# Reshaping a nanobody against TsaE

The starting design is a 125-residue nanobody modelled against bacterial TsaE, a protein of tRNA threonylcarbamoyladenosine biosynthesis.

Target sequence: MSEEFRLISTSPEQTREAGRLLGGLLQGPVLIFLIGEMGGGKTCFTQGIGAGISGAAEICLTSPSYTLMNFYPGRLDLYHFDLFRLHGEEDLEDIGFSEYLEEEGVVVVEWADRIDCSRRDGLLVRFDYQSETRRLLVFSASGEAGEKLLRRFCRELTAKGKSLPDLLPTRLYQEEDDTV

Starting nanobody: QVQLVESGGGLVQAGGSLRLSCAASGRTSVIHTVGWFRQAPGKEREFVAAILIRGGTAYYADSVKGRFTISRDNAKNTVYLQMNSLKPEDTAVYYCAAATVISRLYDDENNYVYWGQGTQVTVSS

Modelled complex:
Amino acid sequence: MSEEFRLISTSPEQTREAGRLLGGLLQGPVLIFLIGEMGGGKTCFTQGIGAGISGAAEICLTSPSYTLMNFYPGRLDLYHFDLFRLHGEEDLEDIGFSEYLEEEGVVVVEWADRIDCSRRDGLLVRFDYQSETRRLLVFSASGEAGEKLLRRFCRELTAKGKSLPDLLPTRLYQEEDDTV
Amino acid sequence: QVQLVESGGGLVQAGGSLRLSCAASGRTSVIHTVGWFRQAPGKEREFVAAILIRGGTAYYADSVKGRFTISRDNAKNTVYLQMNSLKPEDTAVYYCAAATVISRLYDDENNYVYWGQGTQVTVSS
Repeated sequence: MSEEFRLISTSPEQTREAGRLLGGLLQGPVLIFLIGEMGGGKTCFTQGIGAGISGAAEICLTSPSYTLMNFYPGRLDLYHFDLFRLHGEEDLEDIGFSEYLEEEGVVVVEWADRIDCSRRDGLLVRFDYQSETRRLLVFSASGEAGEKLLRRFCRELTAKGKSLPDLLPTRLYQEEDDTV
Repeated sequence: QVQLVESGGGLVQAGGSLRLSCAASGRTSVIHTVGWFRQAPGKEREFVAAILIRGGTAYYADSVKGRFTISRDNAKNTVYLQMNSLKPEDTAVYYCAAATVISRLYDDENNYVYWGQGTQVTVSS
């Protein structure tokens, strides 16, 4: 049984707040893959993660012109990759991407569908359109640490969601069987 | 909070060689790209070479390809520019620069946020 958490966001601010909550929960190295169409909230979510790590209200992400990777030192080092303009796998080898995946820090990869992320432990977040203002965020995890983080995130989000009802997890994730 | 210090400049005859060094100090963990730029008298500053600190990929201006080699020693926080087959046209002040990003526009000086003071290279005919 895979664990999958679904979240509806009705604004960029809600998406950023979800990212802030996740970033604040991070205690060590993690790999976070973001996939979905342009304008789906990936960058807003990443901004939130950075703010959550640092405790700041907001971090300034540089304009995504031709930048492939941004580095934000802090409580946890944040490596932010944007693969939107990737021409091919050679570009990843040229920048030493695999070395960054082995780092002791938080690695967030936007447009991770440009690579094979199925073999790596961490979090995967898929961003789907529901309407012009609504986004469905679908969270899944690989590996024990990723699964624990995702469960903590869901618990904390649910507690906060009592004051922000539109940010509550949906009920569409699978339940684990308990044989005790 | 990052300082860059160039060394190794000097006077050399055409066809000769020089090796420039760029030593980084301070909070060097924020450096992900190091570049060399040069400015000849009366000319605009121009890109020479760049290297990615992770991975080690190097880029060169067309005018120096095959003659110059950029390299790094991450243990010493130092980047080198080996300049061979020097020409009078290579006469310039050479600047080391560092960026906190990886960009496909590695030759755009606006991506580089830390700059050294420069070292003079003079190639006599």

Residues are numbered sequentially along each chain, without an antibody numbering scheme. The structures and effects described here are computed predictions, plausible but not confirmed by measurement.

All three binding loops, or CDRs, reach the target. In CDR1, Arg27 rests against TsaE's Pro73 and Val30 against its Phe71, while His32 nestles among several hydrophobic side chains. In CDR2, Leu52, Arg54, Gly55 and Thr57 face a largely helical stretch of the target that mixes acidic and nonpolar residues. CDR3 forms backbone hydrogen bonds with a TsaE strand and the loop before it, with the binder's Ile102 reaching between strand and helices.

Each variant is compared with the reference, the best design so far.

## Arg27Thr + Ile102Pro

What happens with threonine at position 27 of CDR1 and proline at 102 of CDR3? Predicted affinity is far lower, and the variant cannot be placed reliably on the target. In the reference, Arg27 touches TsaE's Pro73, and Ile102 pairs its backbone with TsaE's Leu68 and Met69. Proline has no amide hydrogen to donate and restricts the backbone, so it is the likelier culprit, though the replacements are not separated here.

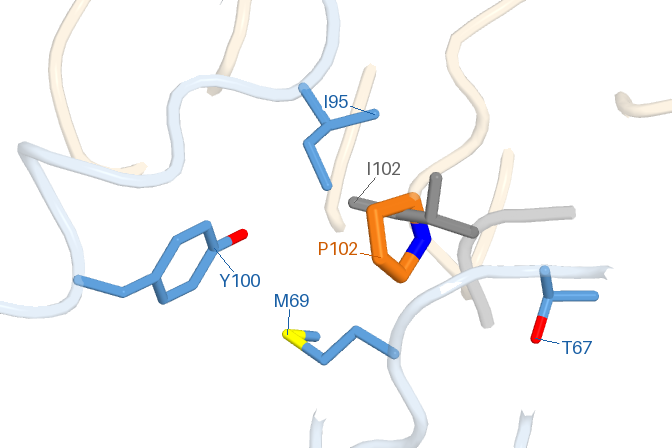
Ile102Pro, with the old side chain in gray, the new one in orange, and target residues Thr67, Met69, Ile95 and Tyr100 in blue. Each close-up shows one of several predicted models, with close polar atoms joined by dashes; the text follows the consensus of the predictions, so the two can differ.

## Arg54Tyr

How does an aromatic ring compare with a positive charge in CDR2? Arg54Tyr is predicted to be neutral, so the reference stays. Arginine lies against the target's Tyr100 and forms a salt bridge with its Glu103. Tyrosine keeps the Tyr100 contact, adds Glu99 and hydrogen-bonds to Glu103, suggesting that other interactions can stand in for the charge.

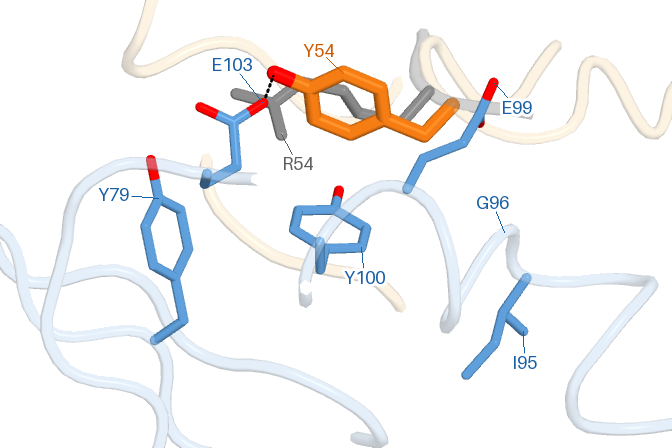
Arg54Tyr beside target residues including Glu99, Tyr100 and Glu103.

## Arg54Leu + Thr57Asn

What about leucine at that position, together with asparagine at 57? This variant is predicted to bind more weakly and is set aside. Leucine cannot form the salt bridge to TsaE's Glu103, and asparagine replaces a threonine that hydrogen-bonds to the backbone of TsaE's Asp94. The new complex is too uncertain to show which change matters.

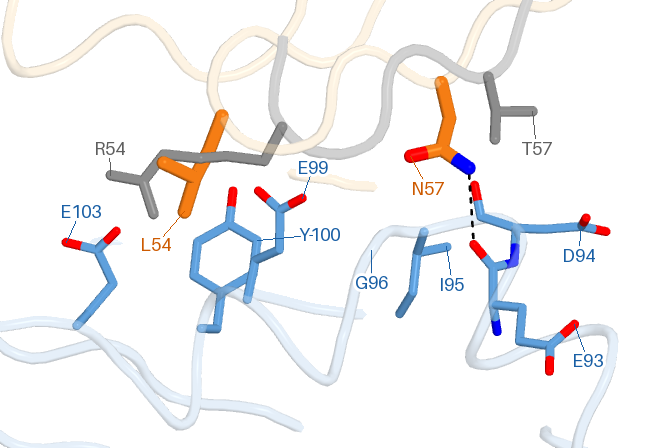
Arg54Leu + Thr57Asn, with target residues including Asp94, Tyr100 and Glu103.

## Thr57His + Ser103Leu

How does the nanobody respond to histidine at 57 in CDR2 and leucine at 103 in CDR3? The modelled interaction gets much weaker. In the reference, Thr57 sits against TsaE's Asp94, and Ser103 only grazes its Tyr66 and Thr67. Both replacements add bulk, so crowding is possible, but no dependable arrangement emerges to support that inference.

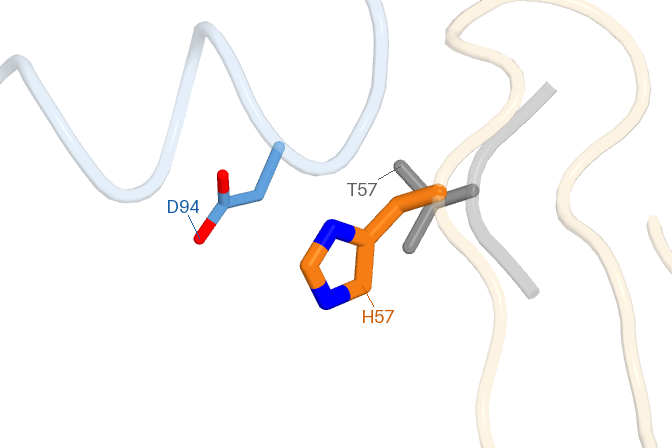
Thr57His next to the target's Asp94.

## His32Arg

What if the histidine of CDR1 becomes arginine? His32Arg is expected to reduce affinity sharply, and the binder's placement becomes uncertain. His32 fits among the target's Met69, Phe71, Tyr79 and Tyr100, hydrogen-bonding to the last. This largely aromatic niche probably suits a compact polar ring better than a long, charged chain that is costly to take out of water.

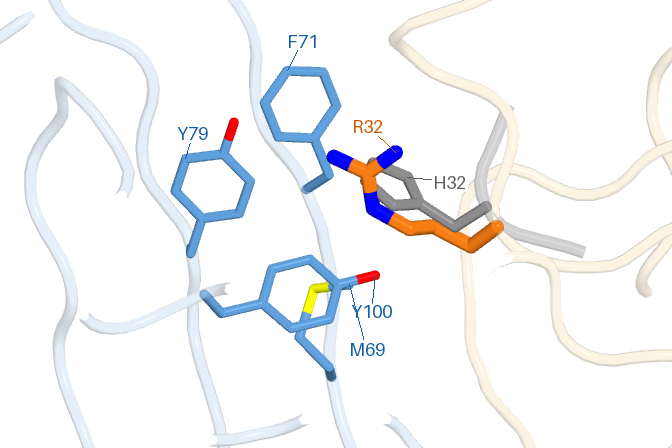
His32Arg among target residues Met69, Phe71, Tyr79 and Tyr100.

## Arg54Met + Gly55Ala

What do methionine and alanine do side by side in CDR2? The variant is predicted to bind more tightly and becomes the reference. Met54 gives up the salt bridge but lies along TsaE's Glu99, Tyr100 and Glu103. Gly55's backbone hydrogen bond to Glu99 disappears, and Ala55 brushes the target's Asp94, Ile95 and Gly96. Elsewhere, the binder's Ser103 gains a hydrogen bond to the backbone of TsaE's Ser65.

Even glutamates have nonpolar stems, which a flexible methionine may cover well. Still, the credit belongs to the pair.

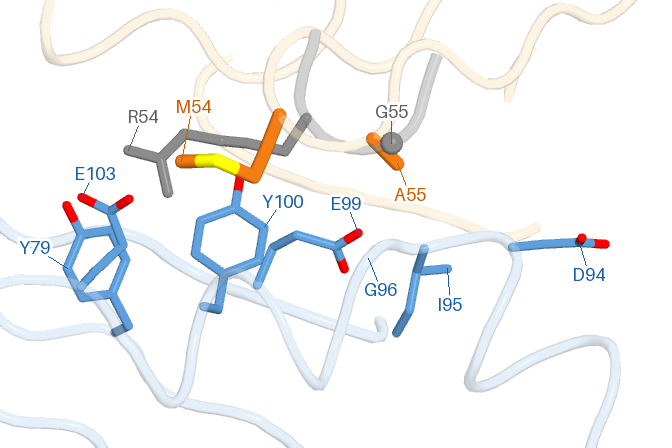
Arg54Met + Gly55Ala, with target residues including Ile95, Glu99, Tyr100 and Glu103.

## Thr57Phe + Leu105Asn

Suppose position 57 takes phenylalanine while 105, in CDR3, takes asparagine: what follows? The combination is predicted to be deleterious. Phe57 touches TsaE's Asp94 without threonine's hydrogen bond, and Asn105 retains little of leucine's contact with TsaE's Tyr66. The bond from the binder's Ser103 to the target's Ser65 also goes. Uncovering the tyrosine ring may contribute, but its share is unknown.

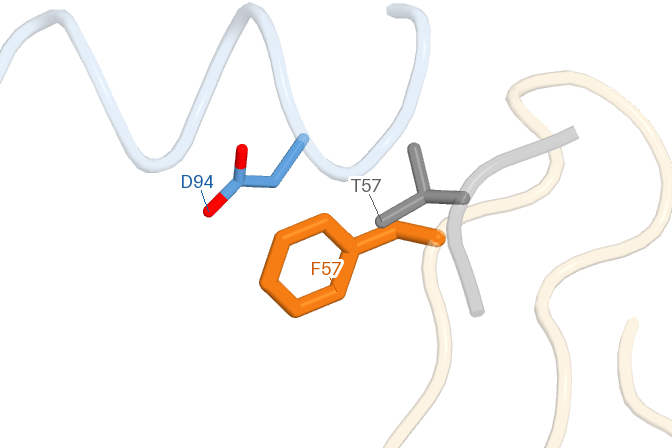
Thr57Phe beside the target's Asp94.

## Leu52Phe

How does a larger hydrophobic residue fare at position 52 of CDR2? With Leu52Phe, predicted affinity is higher, and the replacement is carried forward. Leucine contacts the target's Ile95, whereas phenylalanine reaches Asp94 as well. The broad ring plausibly covers this helical surface better, even though the binder's Arg104 loses touch with TsaE's Leu68.

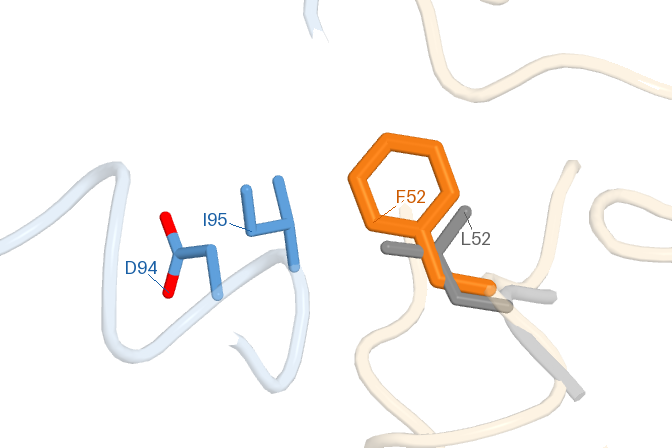
Leu52Phe with target residues Asp94 and Ile95.

## Val30Ala + Ile102Ala

What comes of placing alanine at both 30 in CDR1 and 102 in CDR3? The nanobody is predicted to bind far more weakly. Ala30 keeps TsaE's Phe71 but loses Pro73. Ala102 still meets the target's Met69 and Ile95, yet loses Tyr100 and the backbone bond to Leu68. The backbone bond between the binder's Arg104 and TsaE's Tyr66 also breaks. New contacts from the binder's Met54 and Ser103 apparently cannot compensate for the looser fit.

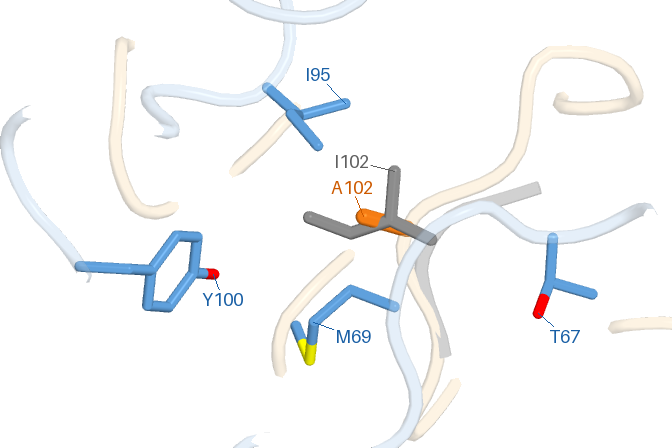
Ile102Ala amid target residues Thr67, Met69, Ile95 and Tyr100.

## Ile102Thr

And if position 102 alone changes, to threonine? A large drop in affinity is predicted. Threonine branches like isoleucine but is shorter and polar. It keeps the backbone bond to TsaE's Met69 and the contact with Ile95, while losing the bond to Leu68 and the packing against Met69 and Tyr100. This single replacement suggests that a substantial hydrophobic side chain both fills the site and holds the backbone in position.

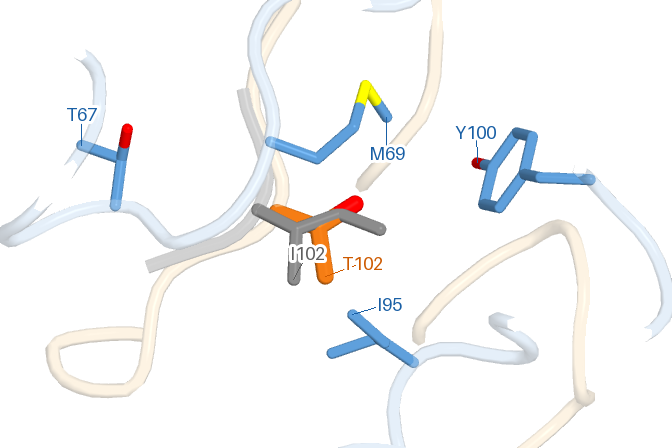
Ile102Thr with the target's Thr67, Met69, Ile95 and Tyr100.

## Tyr59Ile + Ser103Glu

Where do isoleucine at 59 in CDR2 and glutamate at 103 in CDR3 lead? They are predicted to be strongly deleterious. In the current reference, Tyr59 hydrogen-bonds to TsaE's Asp94, and Ser103 to the backbone of its Tyr66. Ile59 makes no lasting contact, and Glu103 bonds to the target's Thr67 instead.

The binder's Arg104 also loses its backbone bond to Tyr66, Leu105 leaves that same residue, and Val30 leaves TsaE's Pro73. A new hydrogen bond seems to be worth little when its surroundings come loose.

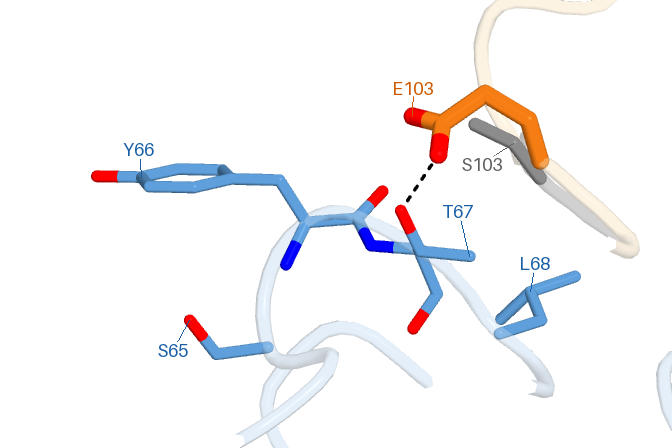
Ser103Glu alongside target residues Ser65, Tyr66, Thr67 and Leu68.

## Arg104Leu

What is the effect of exchanging the arginine of CDR3 for leucine? Arg104Leu is expected to reduce affinity. Arginine lies against TsaE's Tyr66 and His87, hydrogen-bonds to the backbone of Arg85 and forms a salt bridge with Asp91. Leucine preserves the backbone bond and packing with Tyr66 and touches Leu68 and Arg85, but reaches neither His87 nor Asp91. It probably offers too little surface to repay the lost polar interactions.

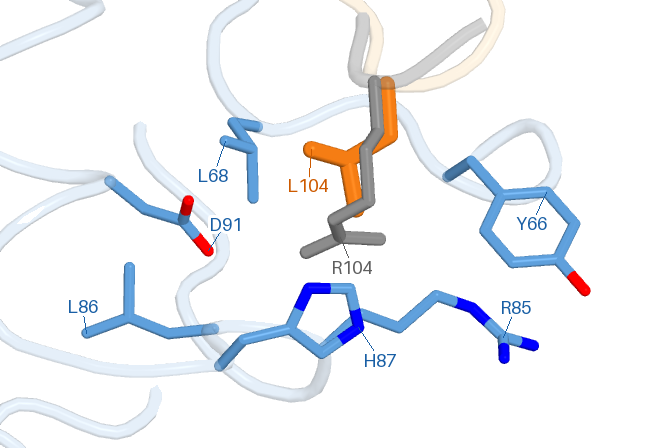
Arg104Leu among target residues including Tyr66, Leu68, Arg85, His87 and Asp91.

## Thr100Asn

How does asparagine serve at the binder's position 100, in CDR3? Predicted affinity is about the same, and threonine stays. Thr100 scarcely meets TsaE's Phe71, whereas Asn100 forms a backbone-to-backbone hydrogen bond with it. Such a bond needs no particular side chain, and the contacts do not explain why it brings no gain.

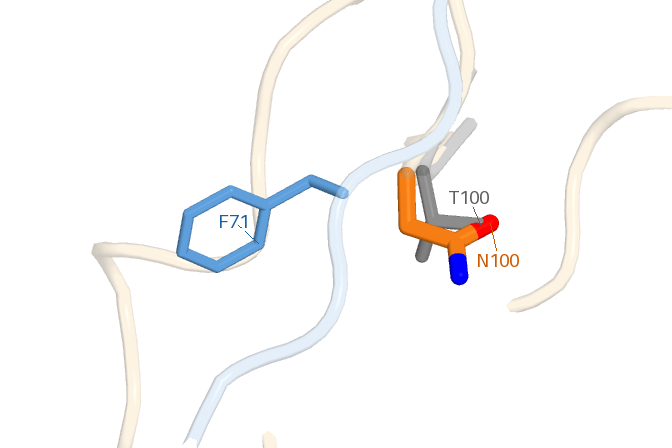
Thr100Asn near the target's Phe71.

## Ser29Arg

What does arginine do in place of serine at 29 in CDR1? The modelled interaction gets stronger, and Ser29Arg joins the reference. Serine only skims the target's Phe71. Arginine lies against that ring and forms a salt bridge with the target's Asp77. Its length likely lets it use both features, with the stem covering aromatic surface and the charged tip meeting the acid.

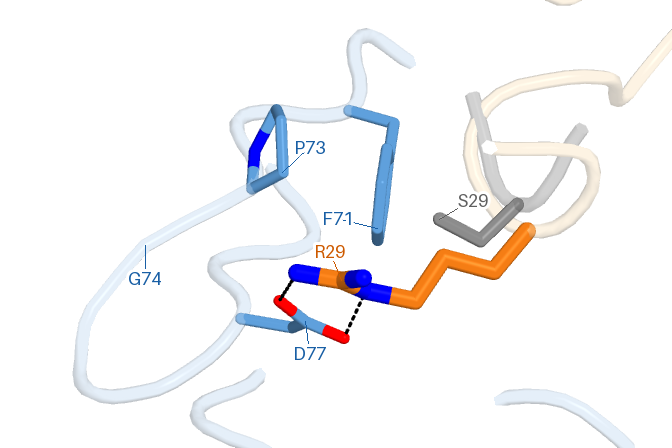
Ser29Arg with target residues Phe71, Pro73, Gly74 and Asp77.

## Val101Gly + Arg104Phe

How does CDR3 fare with glycine at 101 and phenylalanine at 104? The pair is expected to enhance affinity, and both replacements are kept. Val101 contacts TsaE's Thr67 and Asn70, while glycine only brushes Met69 and Asn70. Phe104 gives up arginine's side-chain hydrogen bonds and salt bridge, but keeps the backbone bond to the target's Tyr66 and spreads across Tyr66, Leu68, Arg85, His87 and Asp91.

Elsewhere in the binder, Met54 reaches TsaE's Gly96, Tyr59 hydrogen-bonds to its Asp94, and Thr100 pairs backbones with its Phe71. The ring may fill a site that leucine could not, and glycine may let the loop settle, but neither effect is isolated.

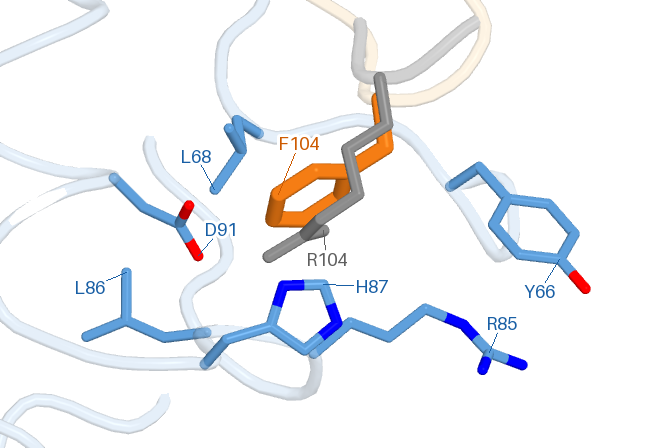
Arg104Phe among target residues including Tyr66, Leu68, Arg85, His87 and Asp91.

## Arg27Pro

What happens when proline enters CDR1 at position 27? The modelled interaction is essentially unchanged, so arginine remains. Its contact with TsaE's Pro73 vanishes in the variant, and proline finds no steady partner. That contact looks dispensable, which fits the earlier suspicion that Ile102Pro did more harm than Arg27Thr.

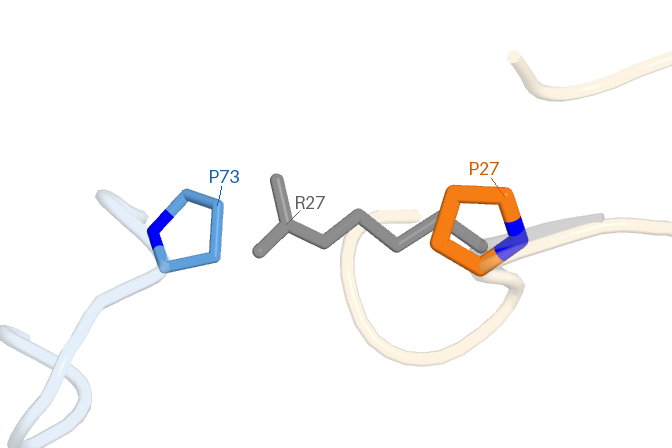
Arg27Pro beside the target's Pro73.

## Thr57Lys

And lysine at position 57 of CDR2? Thr57Lys is predicted to be neutral and is not adopted. Lysine still touches TsaE's Asp94, but loses threonine's hydrogen bond to its backbone and forms no salt bridge. Nearby opposite charges need not pair. Loss of this hydrogen bond alone also seems unlikely to explain the earlier variants involving position 57.

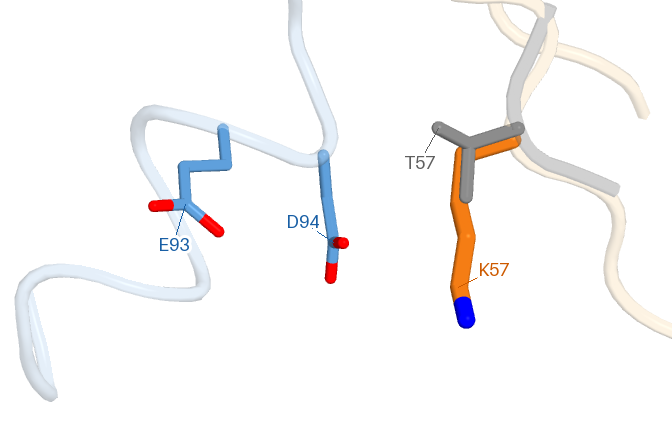
Thr57Lys with target residues Glu93 and Asp94.

## The resulting design and what TsaE wants

The best design carries Ser29Arg + Leu52Phe + Arg54Met + Gly55Ala + Val101Gly + Arg104Phe. It is predicted to bind far more tightly than the starting nanobody, and its interface is modelled with confidence.

Final sequence: QVQLVESGGGLVQAGGSLRLSCAASGRTRVIHTVGWFRQAPGKEREFVAAIFIMAGTAYYADSVKGRFTISRDNAKNTVYLQMNSLKPEDTAVYYCAAATGISFLYDDENNYVYWGQGTQVTVSS

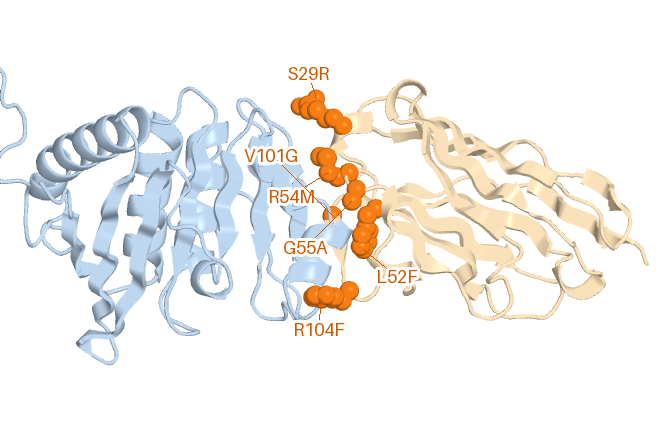
The whole final complex, with TsaE in pale blue, the nanobody in pale orange, and side chains that differ from the start as orange spheres.

The predictions favor a binder built around His32 and Ile102: a compact, hydrogen-bonding ring and a full-sized hydrophobic branch, both meeting the target's Met69 and Tyr100. They also favor keeping the CDR3 backbone paired with TsaE's Tyr66, Leu68 and Met69.

Around that core, they favor side chains that cover more target surface. Arginine at 29 spans TsaE's Phe71 and Asp77, and phenylalanine at 52 covers its Ile95. Flexible methionine at 54 is supported together with alanine at 55, and aromatic phenylalanine at 104 together with glycine at 101. Binder positions 27, 57 and 100 each tolerate a replacement without predicted gain.

The clearest things to avoid are arginine at 32, a smaller polar residue at 102 and leucine at 104. Proline or alanine at 102, larger residues at 103, and the loss of Tyr59 or Leu105 also look unfavorable, although that evidence comes only from paired replacements.